Changing a minibinder against a bacterial aspartyl protease

The target was a bacterial aspartyl protease, possibly one domain of it: MGRITLKIKVENLEDILRAERGQLAPEQVRSVQVDALVDTGATLLCLPANAIAGLGLSLLSTRKITTANGPVEIRLFRGARLTIFNRTCTVDVMELQNGVPALIGYVPLEVLDLTLDLKRHAVVPNPEHGDEIVLDLFPCMACHEGGFAPALAGAERRL

The starting binder was: PLTIAEEIEDLKARRDRRTRQMRRILRRARALYRRRLRLRRRGELTPRRARRYFRIRRQLTAQFLDSRDVRAIYINNIRELKRQQ

Predicted complex (target, then binder):
């Protein structure tokens, strides 16, 4: 049983938008093309810090997690345009230490509608996902029966 | 070539289009979530209906993430251009 890797392209979304407006040549869009290890134990697209810096992605947030060696901070970045095969999406990126290979977690696979086919050693279009592939990407995903969550109503007003 | 002021107005229009898109996505997501809850309460959330629910939510999630990041970029670009005036 072998590991599954995918050739992926990651581009800076801001650079793409500037190029569309004629403010940057298409060749100047910062990008990387790498083989990434498919790791369904990971949540997000994960890239080493030097790749994120070379892409020029913007910091989205920092999260603290507890490990066996105490608390660590994990940085999340935004504005990555991910392409696998002919499918593209905009995804958040989790930072890895340099020297660690890029990982594709289950969120980018779900967003691109892809899944593992272990018999073929391939990632294929995903016909279905179950309840357990849920990210809390919308305030309404936390809504309870009987009404809007206050956060959802506030988000609409802030838009 | 656009002036700084004209570029700001163009970016504001692009930002506002994405704001409207995000609002539509949130309304659809709210309606979808309420439908799922109603079906579950009635014992009518079959595996096929649950799969349809999650497929549509995945599509809305993808659209929301793109609109959110694009809108945030335009907001920041407008801010930077205003500093140049």
């Amino acid at each position: 049983m072998g590991r599954i890797t995918l050739k992926i392209k990651v581009e800076n979304l801001e650079d793409i938008l500037r190029a569309e407006r004629g403010q940057l040549a298409p060749e100047q869009v910062r990008s990387v093309q790498v083989d990434a290890l498919v790791d369904t134990g990971a949540t997000l697209l994960c890239l080493p810090a030097n790749a994120i810096a070379g892409l020029g992605l913007s910091l989205l947030s920092t999260r603290k997690i507890t490990t066996a060696n105490g608390p660590v901070e994990i940085r999340l970045f935004r504005g990555a345009r991910l392409t696998i095969f002919n499918r593209t999406c905009t995804v958040d990126v989790m930072e890895l230490q340099n020297g660690v290979p890029a990982l594709i977690g289950y969120v980018p696979l779900e967003v691109l509608d892809l899944t593992l086919d272990l018999k073929r050693h391939a990632v294929v279009p995903n016909p279905e996902h179950g309840d357990e592939i849920v990210l809390d990407l919308f305030p309404c995903m936390a809504c309870h029966e009987g009404g809007f969550a206050p956060a959802l109503a506030g988000a609409e007003r802030r838009l | 070539p656009l002036t700084i002021a004209e570029e700001i107005e163009d970016l504001k229009a692009r930002r506002d289009r994405r704001t409207r898109q995000m609002r539509r996505i949130l309304r659809r997501a709210r309606a979808l979530y309420r439908r799922r809850l109603r079906l579950r309460r009635r014992g009518e959330l079959t595996p096929r209906r649950a799969r349809r629910y999650f497929r549509i939510r995945r599509q809305l999630t993808a659209q929301f993430l793109d609109s959110r990041d694009v809108r945030a970029i335009y907001i920041n670009n407008i801010r930077e251009l205003k500093r140049q005036q």

All structures and binding effects here were computational predictions, not experimental measurements.

1. The first mutant changed binder leucine 26 to methionine, arginine 51 to phenylalanine and alanine 72 to isoleucine. These had respectively packed against target Phe138, formed a salt bridge with Glu128 and grazed Arg78. Predicted binding was unchanged, so the starting design remained the baseline. Ile72 rested against target Arg78, perhaps offsetting the lost Phe138 contact and salt bridge.

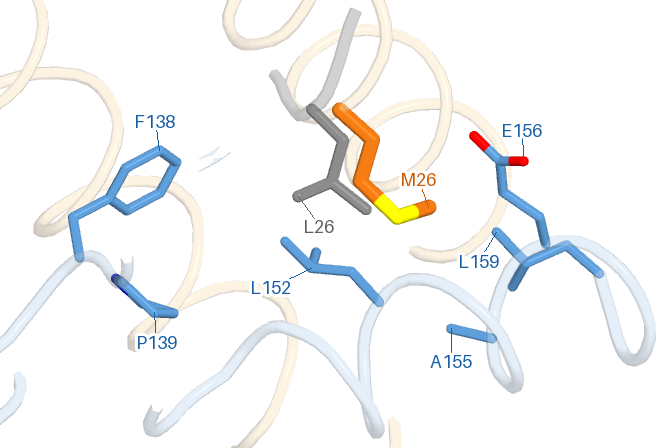
Leucine 26 to methionine near target Phe138 and Leu152, with the old side chain gray, the new one orange and target residues blue. The close-ups each come from a single predicted structure, whose polar contacts are dashed; a bond that most other predictions lack is treated as absent in the text.

2. Binder tyrosine 33, which had no stable contact, went to alanine, and arginine 57, which lay against target Val134, to tryptophan. The pair was predicted to be strongly deleterious. No reliable binding position emerged, leaving the cause unclear.

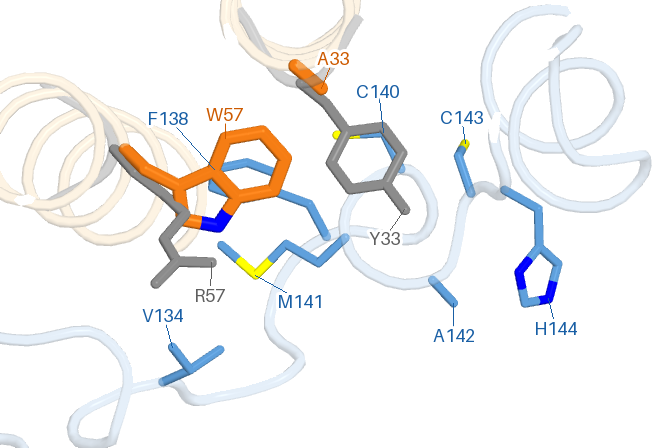
Arginine 57 to tryptophan and tyrosine 33 to alanine, overlaid on the baseline pose near target Val134 and Phe138.

3. Binder arginine 57, beside target Val134, became glutamine, and aspartate 69 became glutamate. Asp69 had touched target Arg78 and Thr90 and hydrogen-bonded to the Gly79 backbone. This was a far poorer predicted binder, with no dependable placement. A longer acid may have worsened repulsion from nearby target Asp92.

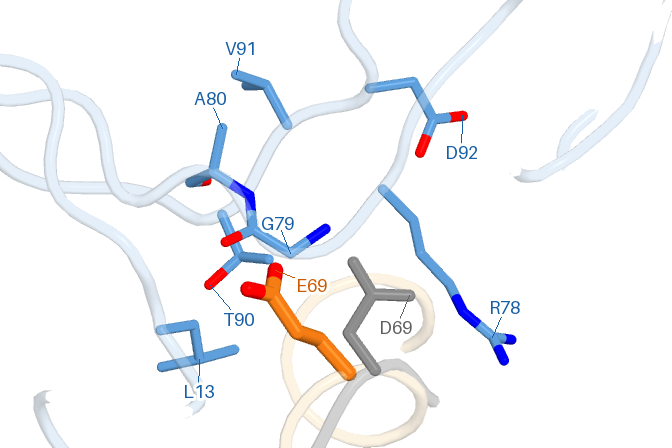
Aspartate 69 to glutamate, overlaid on the baseline pose near target Arg78, Gly79 and Asp92.

4. This mutant changed binder arginine 41 to tyrosine and aspartate 66 to asparagine. Only Asp66 had a steady contact, a hydrogen bond to target Thr90. The changes were predicted to be neutral. Asn66 kept that bond, suggesting that it needed no charge.

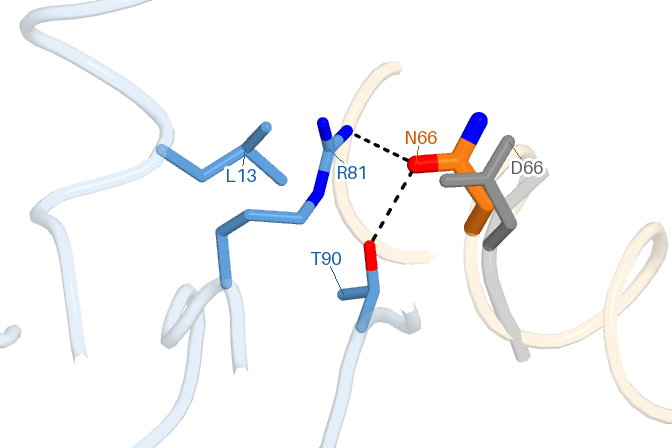
Aspartate 66 to asparagine beside target Arg81 and Thr90.

5. Binder alanine 50 and threonine 61 each became leucine. Ala50 had no lasting contact, while Thr61 touched target Leu137 and Phe138. Predicted binding was improved, and this became the baseline. Leu61 packed against target Val111 and Phe138, plausibly suiting that greasy patch better than a hydroxyl group did. Leu50 made no steady contact but may have contributed indirectly.

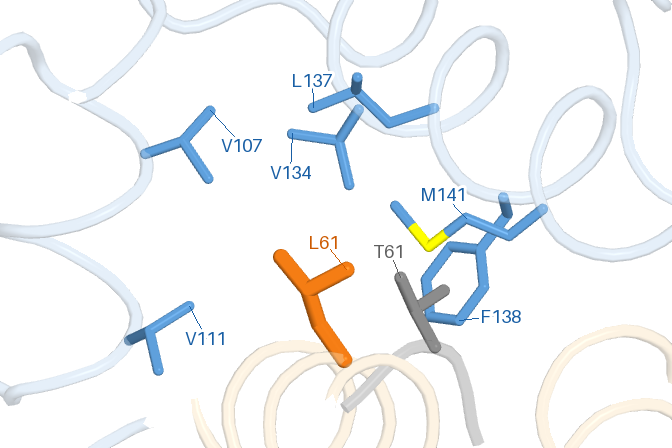
Threonine 61 to leucine among target Val111, Leu137 and Phe138.

6. Next came binder phenylalanine 54 to arginine, arginine 57 to tryptophan and leucine 65 to methionine. Phe54 had grazed target Asp131, and Leu65 Thr90 and Val111. In this baseline, Arg57 touched target Val134 and formed salt bridges with Glu110 and Asp131. Predicted binding stayed level. The binder shifted, putting Trp57 on target Leu135, Phe138 and Pro139, Arg54 on Gly130 and Met65 on Val91. Nonpolar packing may have compensated for the lost bridges.

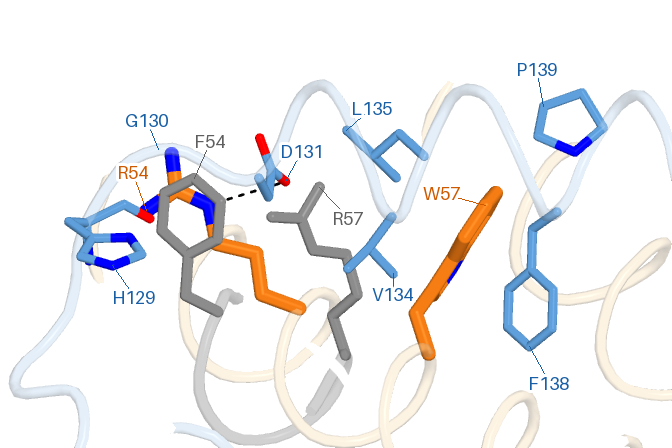
Arginine 57 to tryptophan and phenylalanine 54 to arginine near target Gly130, Leu135 and Phe138.

7. Binder tyrosine 33 went to lysine, alanine 62 to aspartate and aspartate 66 to glutamate. Tyr33 had no steady partner, Ala62 brushed target Val111, and Asp66 bonded with Arg81 and Thr90. The trio was expected to reduce affinity sharply and gave no trustworthy pose. A charge beside nonpolar Val111 was one suspect, though Tyr33 had now been replaced in two such mutants.

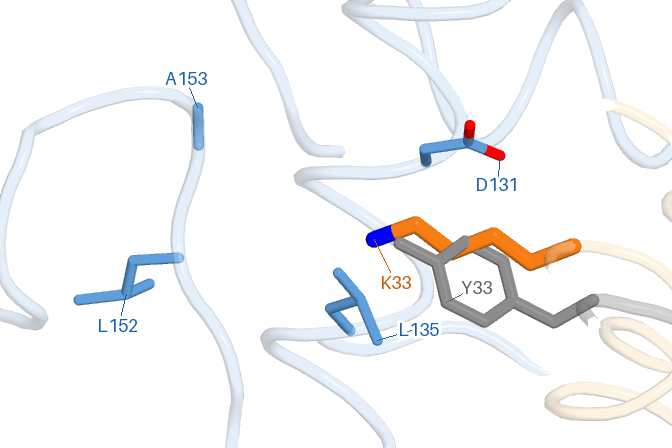
Tyrosine 33 to lysine near target Asp131, Leu135 and Leu152.

8. The changes were binder arginine 23 to methionine, arginine 36 to tyrosine and arginine 58 to asparagine. Arg23 had no steady contact in this baseline, Arg36 formed a salt bridge with target Asp131, and Arg58 formed one with Asp113 while touching Glu110 and Val111. Predicted binding was greatly reduced. In a shifted pose, Met23 reached target Glu156 and Leu159, and Asn58 bonded to the Glu110 backbone. These probably could not replace two salt bridges to an acidic surface.

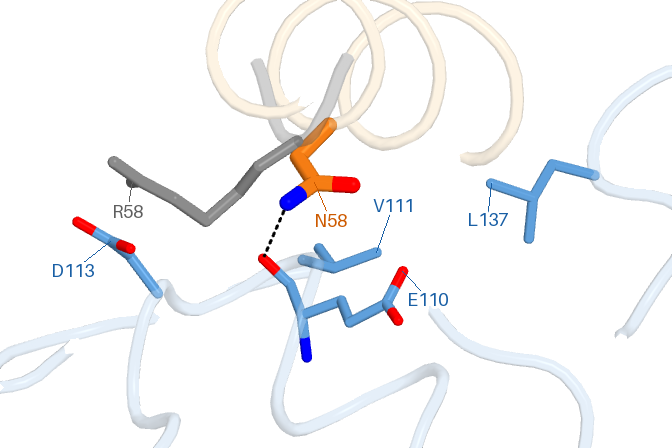
Arginine 58 to asparagine near target Glu110, Val111 and Asp113.

9. Binder arginine 23 became alanine, arginine 51 isoleucine and alanine 62 isoleucine. Of these, only Ala62 had a contact in the baseline, a faint one with target Val111. The result was a much poorer predicted binder. Ile51 met target Asp131 and Ile62 met Val111, but the pose moved, pulling binder Leu61 off target Val111 and binder Phe64 off target Phe138. Extra bulk at position 62 may have displaced the helix.

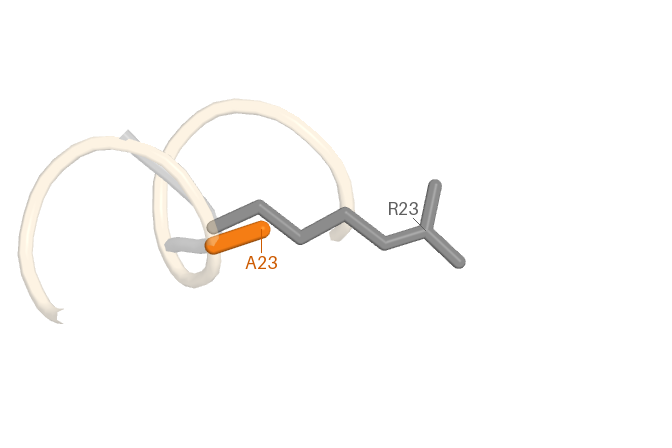
Arginine 23 to alanine, with the old binder overlaid on the new pose and no target residue near enough to draw.

10. Binder arginine 57, the partner of target Glu110, Asp131 and Val134, went to tryptophan, and alanine 72, against target Arg78, to glycine. This was predicted to be deleterious. The binder shifted, and Trp57 packed on target Val134, Leu135, Phe138 and Phe148, while binder Phe64 lost Phe138. Since Trp57 had been tolerated in mutant 6, Gly72 was a plausible culprit: it only grazed Arg78, and glycine tends to weaken helices.

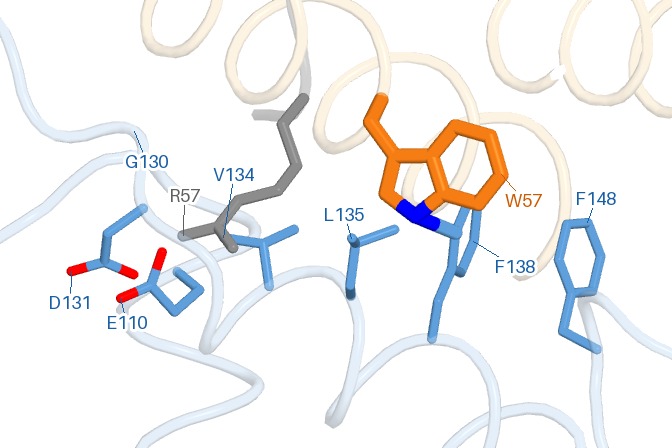
Arginine 57 to tryptophan near target Val134, Leu135, Phe138 and Phe148.

11. Binder arginine 57, with those same partners, became leucine, and glutamate 80, salt-bridged to target Arg18, became proline. Predicted binding fell steeply, and no convincing pose was found. Both changes removed salt-bridging groups, and proline may also have disrupted the helix.

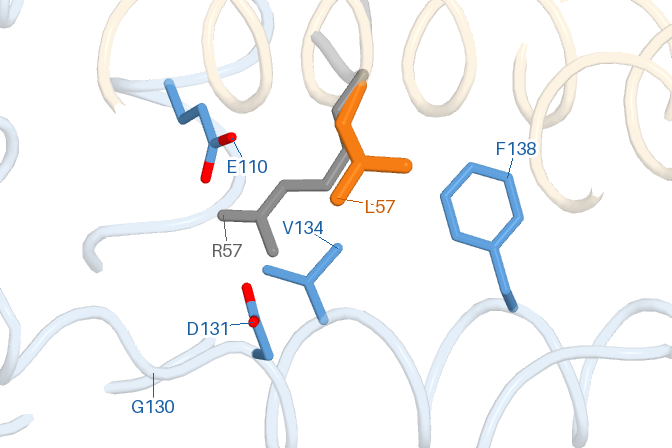
Arginine 57 to leucine, overlaid on the baseline pose near target Glu110, Asp131 and Val134.

12. This mutant changed binder methionine 22, without a steady partner in the baseline, to alanine, and aspartate 66, bonded to target Arg81 and Thr90, to glutamine. It was expected to reduce affinity. Ala22 touched target Leu159, but Gln66 made neither bond, perhaps because its longer, flexible chain misplaced the polar tip.

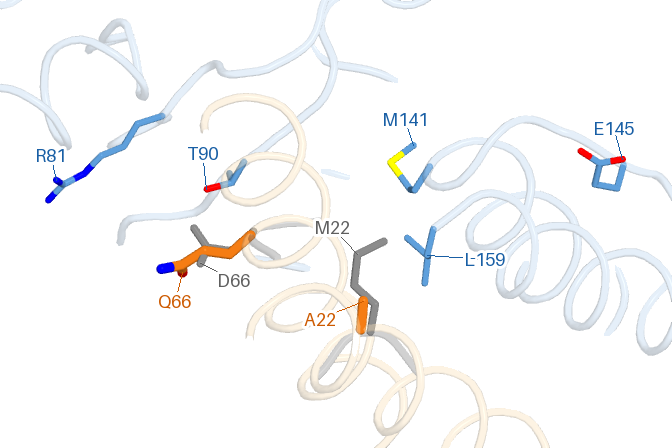
Aspartate 66 to glutamine and methionine 22 to alanine, with target Arg81, Thr90 and Leu159.

13. Binder arginine 68 went to tyrosine and aspartate 69 to asparagine. Arg68 had formed a salt bridge with target Asp92, while Asp69 sat near that acid, touching Thr90 and bonding to the Gly79 backbone. The mutant was a poorer predicted binder. In the shifted pose Asn69 kept the backbone bond, but Tyr68 only skimmed target Leu60 and Asp92, making the lost bridge the likelier cause.

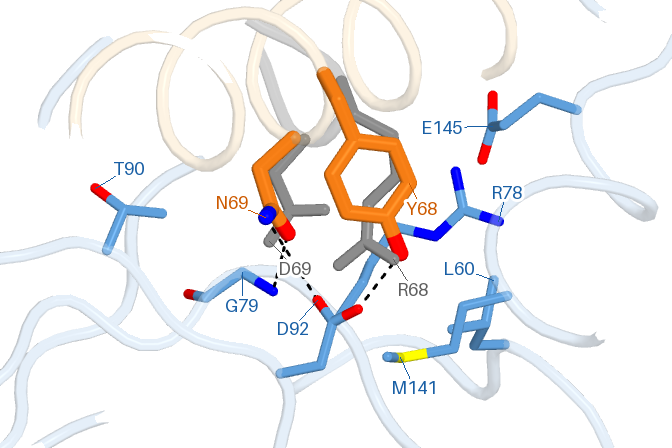
Aspartate 69 to asparagine and arginine 68 to tyrosine near target Gly79, Thr90 and Asp92.

14. Binder leucine 26, which grazed target Phe138, became glutamate, and glutamate 80, paired with target Arg18, became alanine. The pair was predicted to be severely deleterious. Glu26 bonded to the backbone of target Phe148 and Ala149, but the binder moved, and its Leu61 and Phe64 left target Val111 and Phe138. Losing that packing and the Arg18 bridge probably outweighed the new bonds.

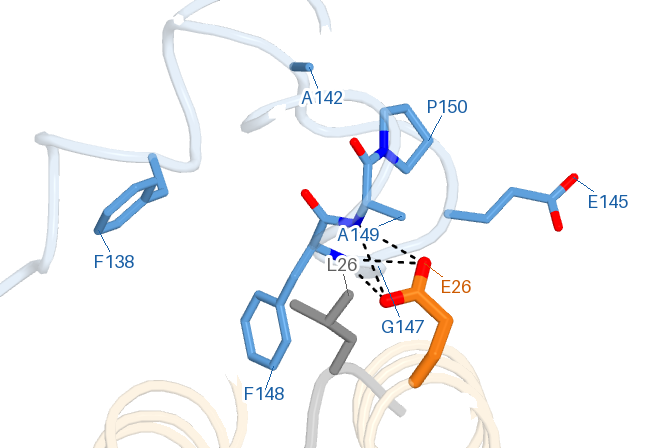
Leucine 26 to glutamate near target Phe138, Phe148 and Ala149.

15. The changes were binder leucine 2 to methionine, aspartate 69 to alanine and asparagine 77 to methionine. Leu2 had no steady contact, Asp69 bonded to target Gly79 close to Asp92, and Asn77 hydrogen-bonded to target Glu14. The set was expected to enhance affinity and became the baseline. Met2 stayed free, Ala69 packed on target Arg78 and Met77 on Arg18. A shift in pose gave binder Glu7 and Asp10 salt bridges to target Arg21. Relieving repulsion from Asp92 may have helped, though no change was tested alone.

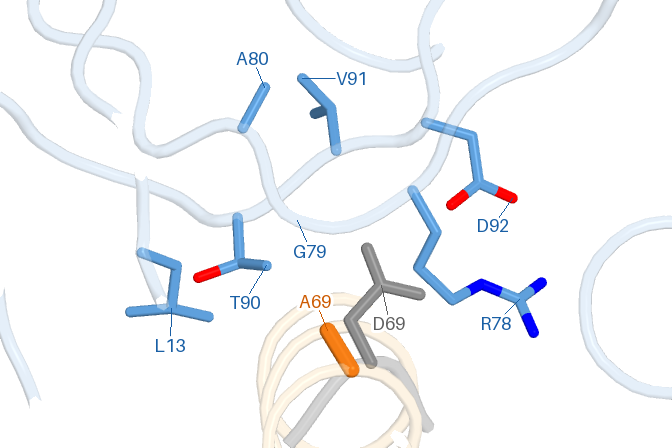
Aspartate 69 to alanine near target Arg78, Gly79 and Asp92.

16. Binder phenylalanine 54 went to arginine, arginine 57 to tryptophan and aspartate 66 to histidine. Phe54 had no steady partner, Arg57 now lay on target Val134 and Phe138, and Asp66 bonded to Thr90. The combination was predicted to be neutral. As the pose shifted, Arg54 paired with target Glu110, Trp57 added Leu135, and His66 kept the Thr90 bond and touched Leu13. Losing the bridge from binder Arg30 to target Glu156 may have offset these gains.

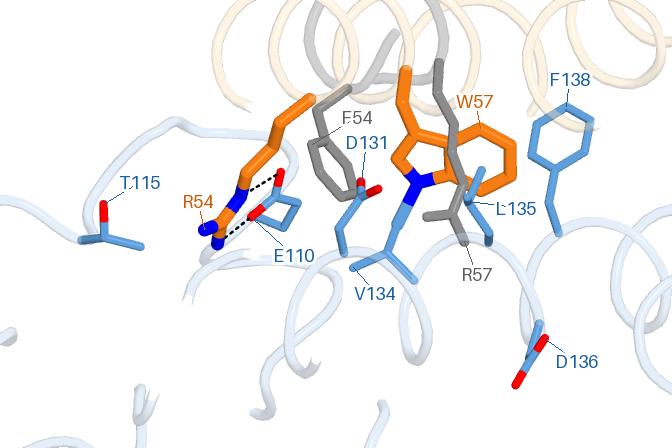
Arginine 57 to tryptophan and phenylalanine 54 to arginine near target Glu110, Val134 and Leu135.

17. Binder alanine 29, lightly touching target Phe138, became isoleucine, and isoleucine 73, packed against target Leu13, Glu14 and Leu17, became asparagine. Predicted binding was drastically reduced, with no credible pose. A polar amide probably suited the two leucines poorly, although crowding by Ile29 was also possible.

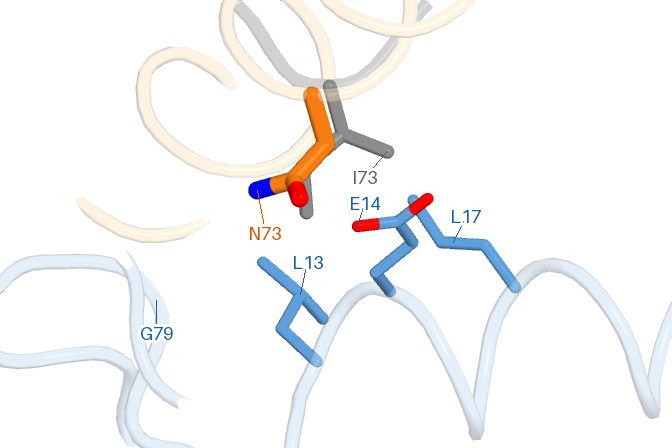
Isoleucine 73 to asparagine beside target Leu13, Glu14 and Leu17.

Mutant 15 was the best design, a far better predicted binder than the start, with a confidently modelled interface. It carried Leu50 and Leu61 from mutant 5, plus Met2, Ala69 and Met77: PMTIAEEIEDLKARRDRRTRQMRRILRRARALYRRRLRLRRRGELTPRRLRRYFRIRRQLLAQFLDSRAVRAIYINMIRELKRQQ

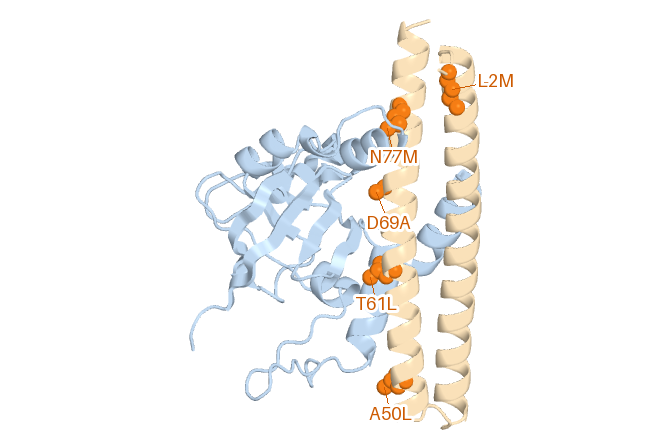
The final complex, with the target pale blue, the binder pale orange and side chains that differ from the start as orange spheres.

Every mutant combined changes, so lessons about single positions remained inferences. The predictions favored nonpolar side chains from the binder's second helix on two patches: Leu61 and Phe64 against target Val111, Leu137 and Met141, and Val70 and Ile73 against target Leu13 and Leu17. They also favored small, uncharged Ala69 near target Arg78 and Asp92, Met77 along target Arg18, and a residue at binder position 66 that kept the Thr90 hydrogen bond, as aspartate, asparagine and histidine did.

Around these, the favored design matched charges. Binder Arg36, Arg58 and Arg68 met target Asp131, Asp113 and Asp92, while binder Glu7 and Asp10 met target Arg21. Binder position 57 kept arginine, with tryptophan breaking even only in mutants that also had Arg54. The predictions argued against mutants that removed the binder's Arg36, Arg58 or Arg68, replaced Arg23, Tyr33 or Glu80, enlarged Ala62, made position 73 polar, or put glycine or proline into the second helix.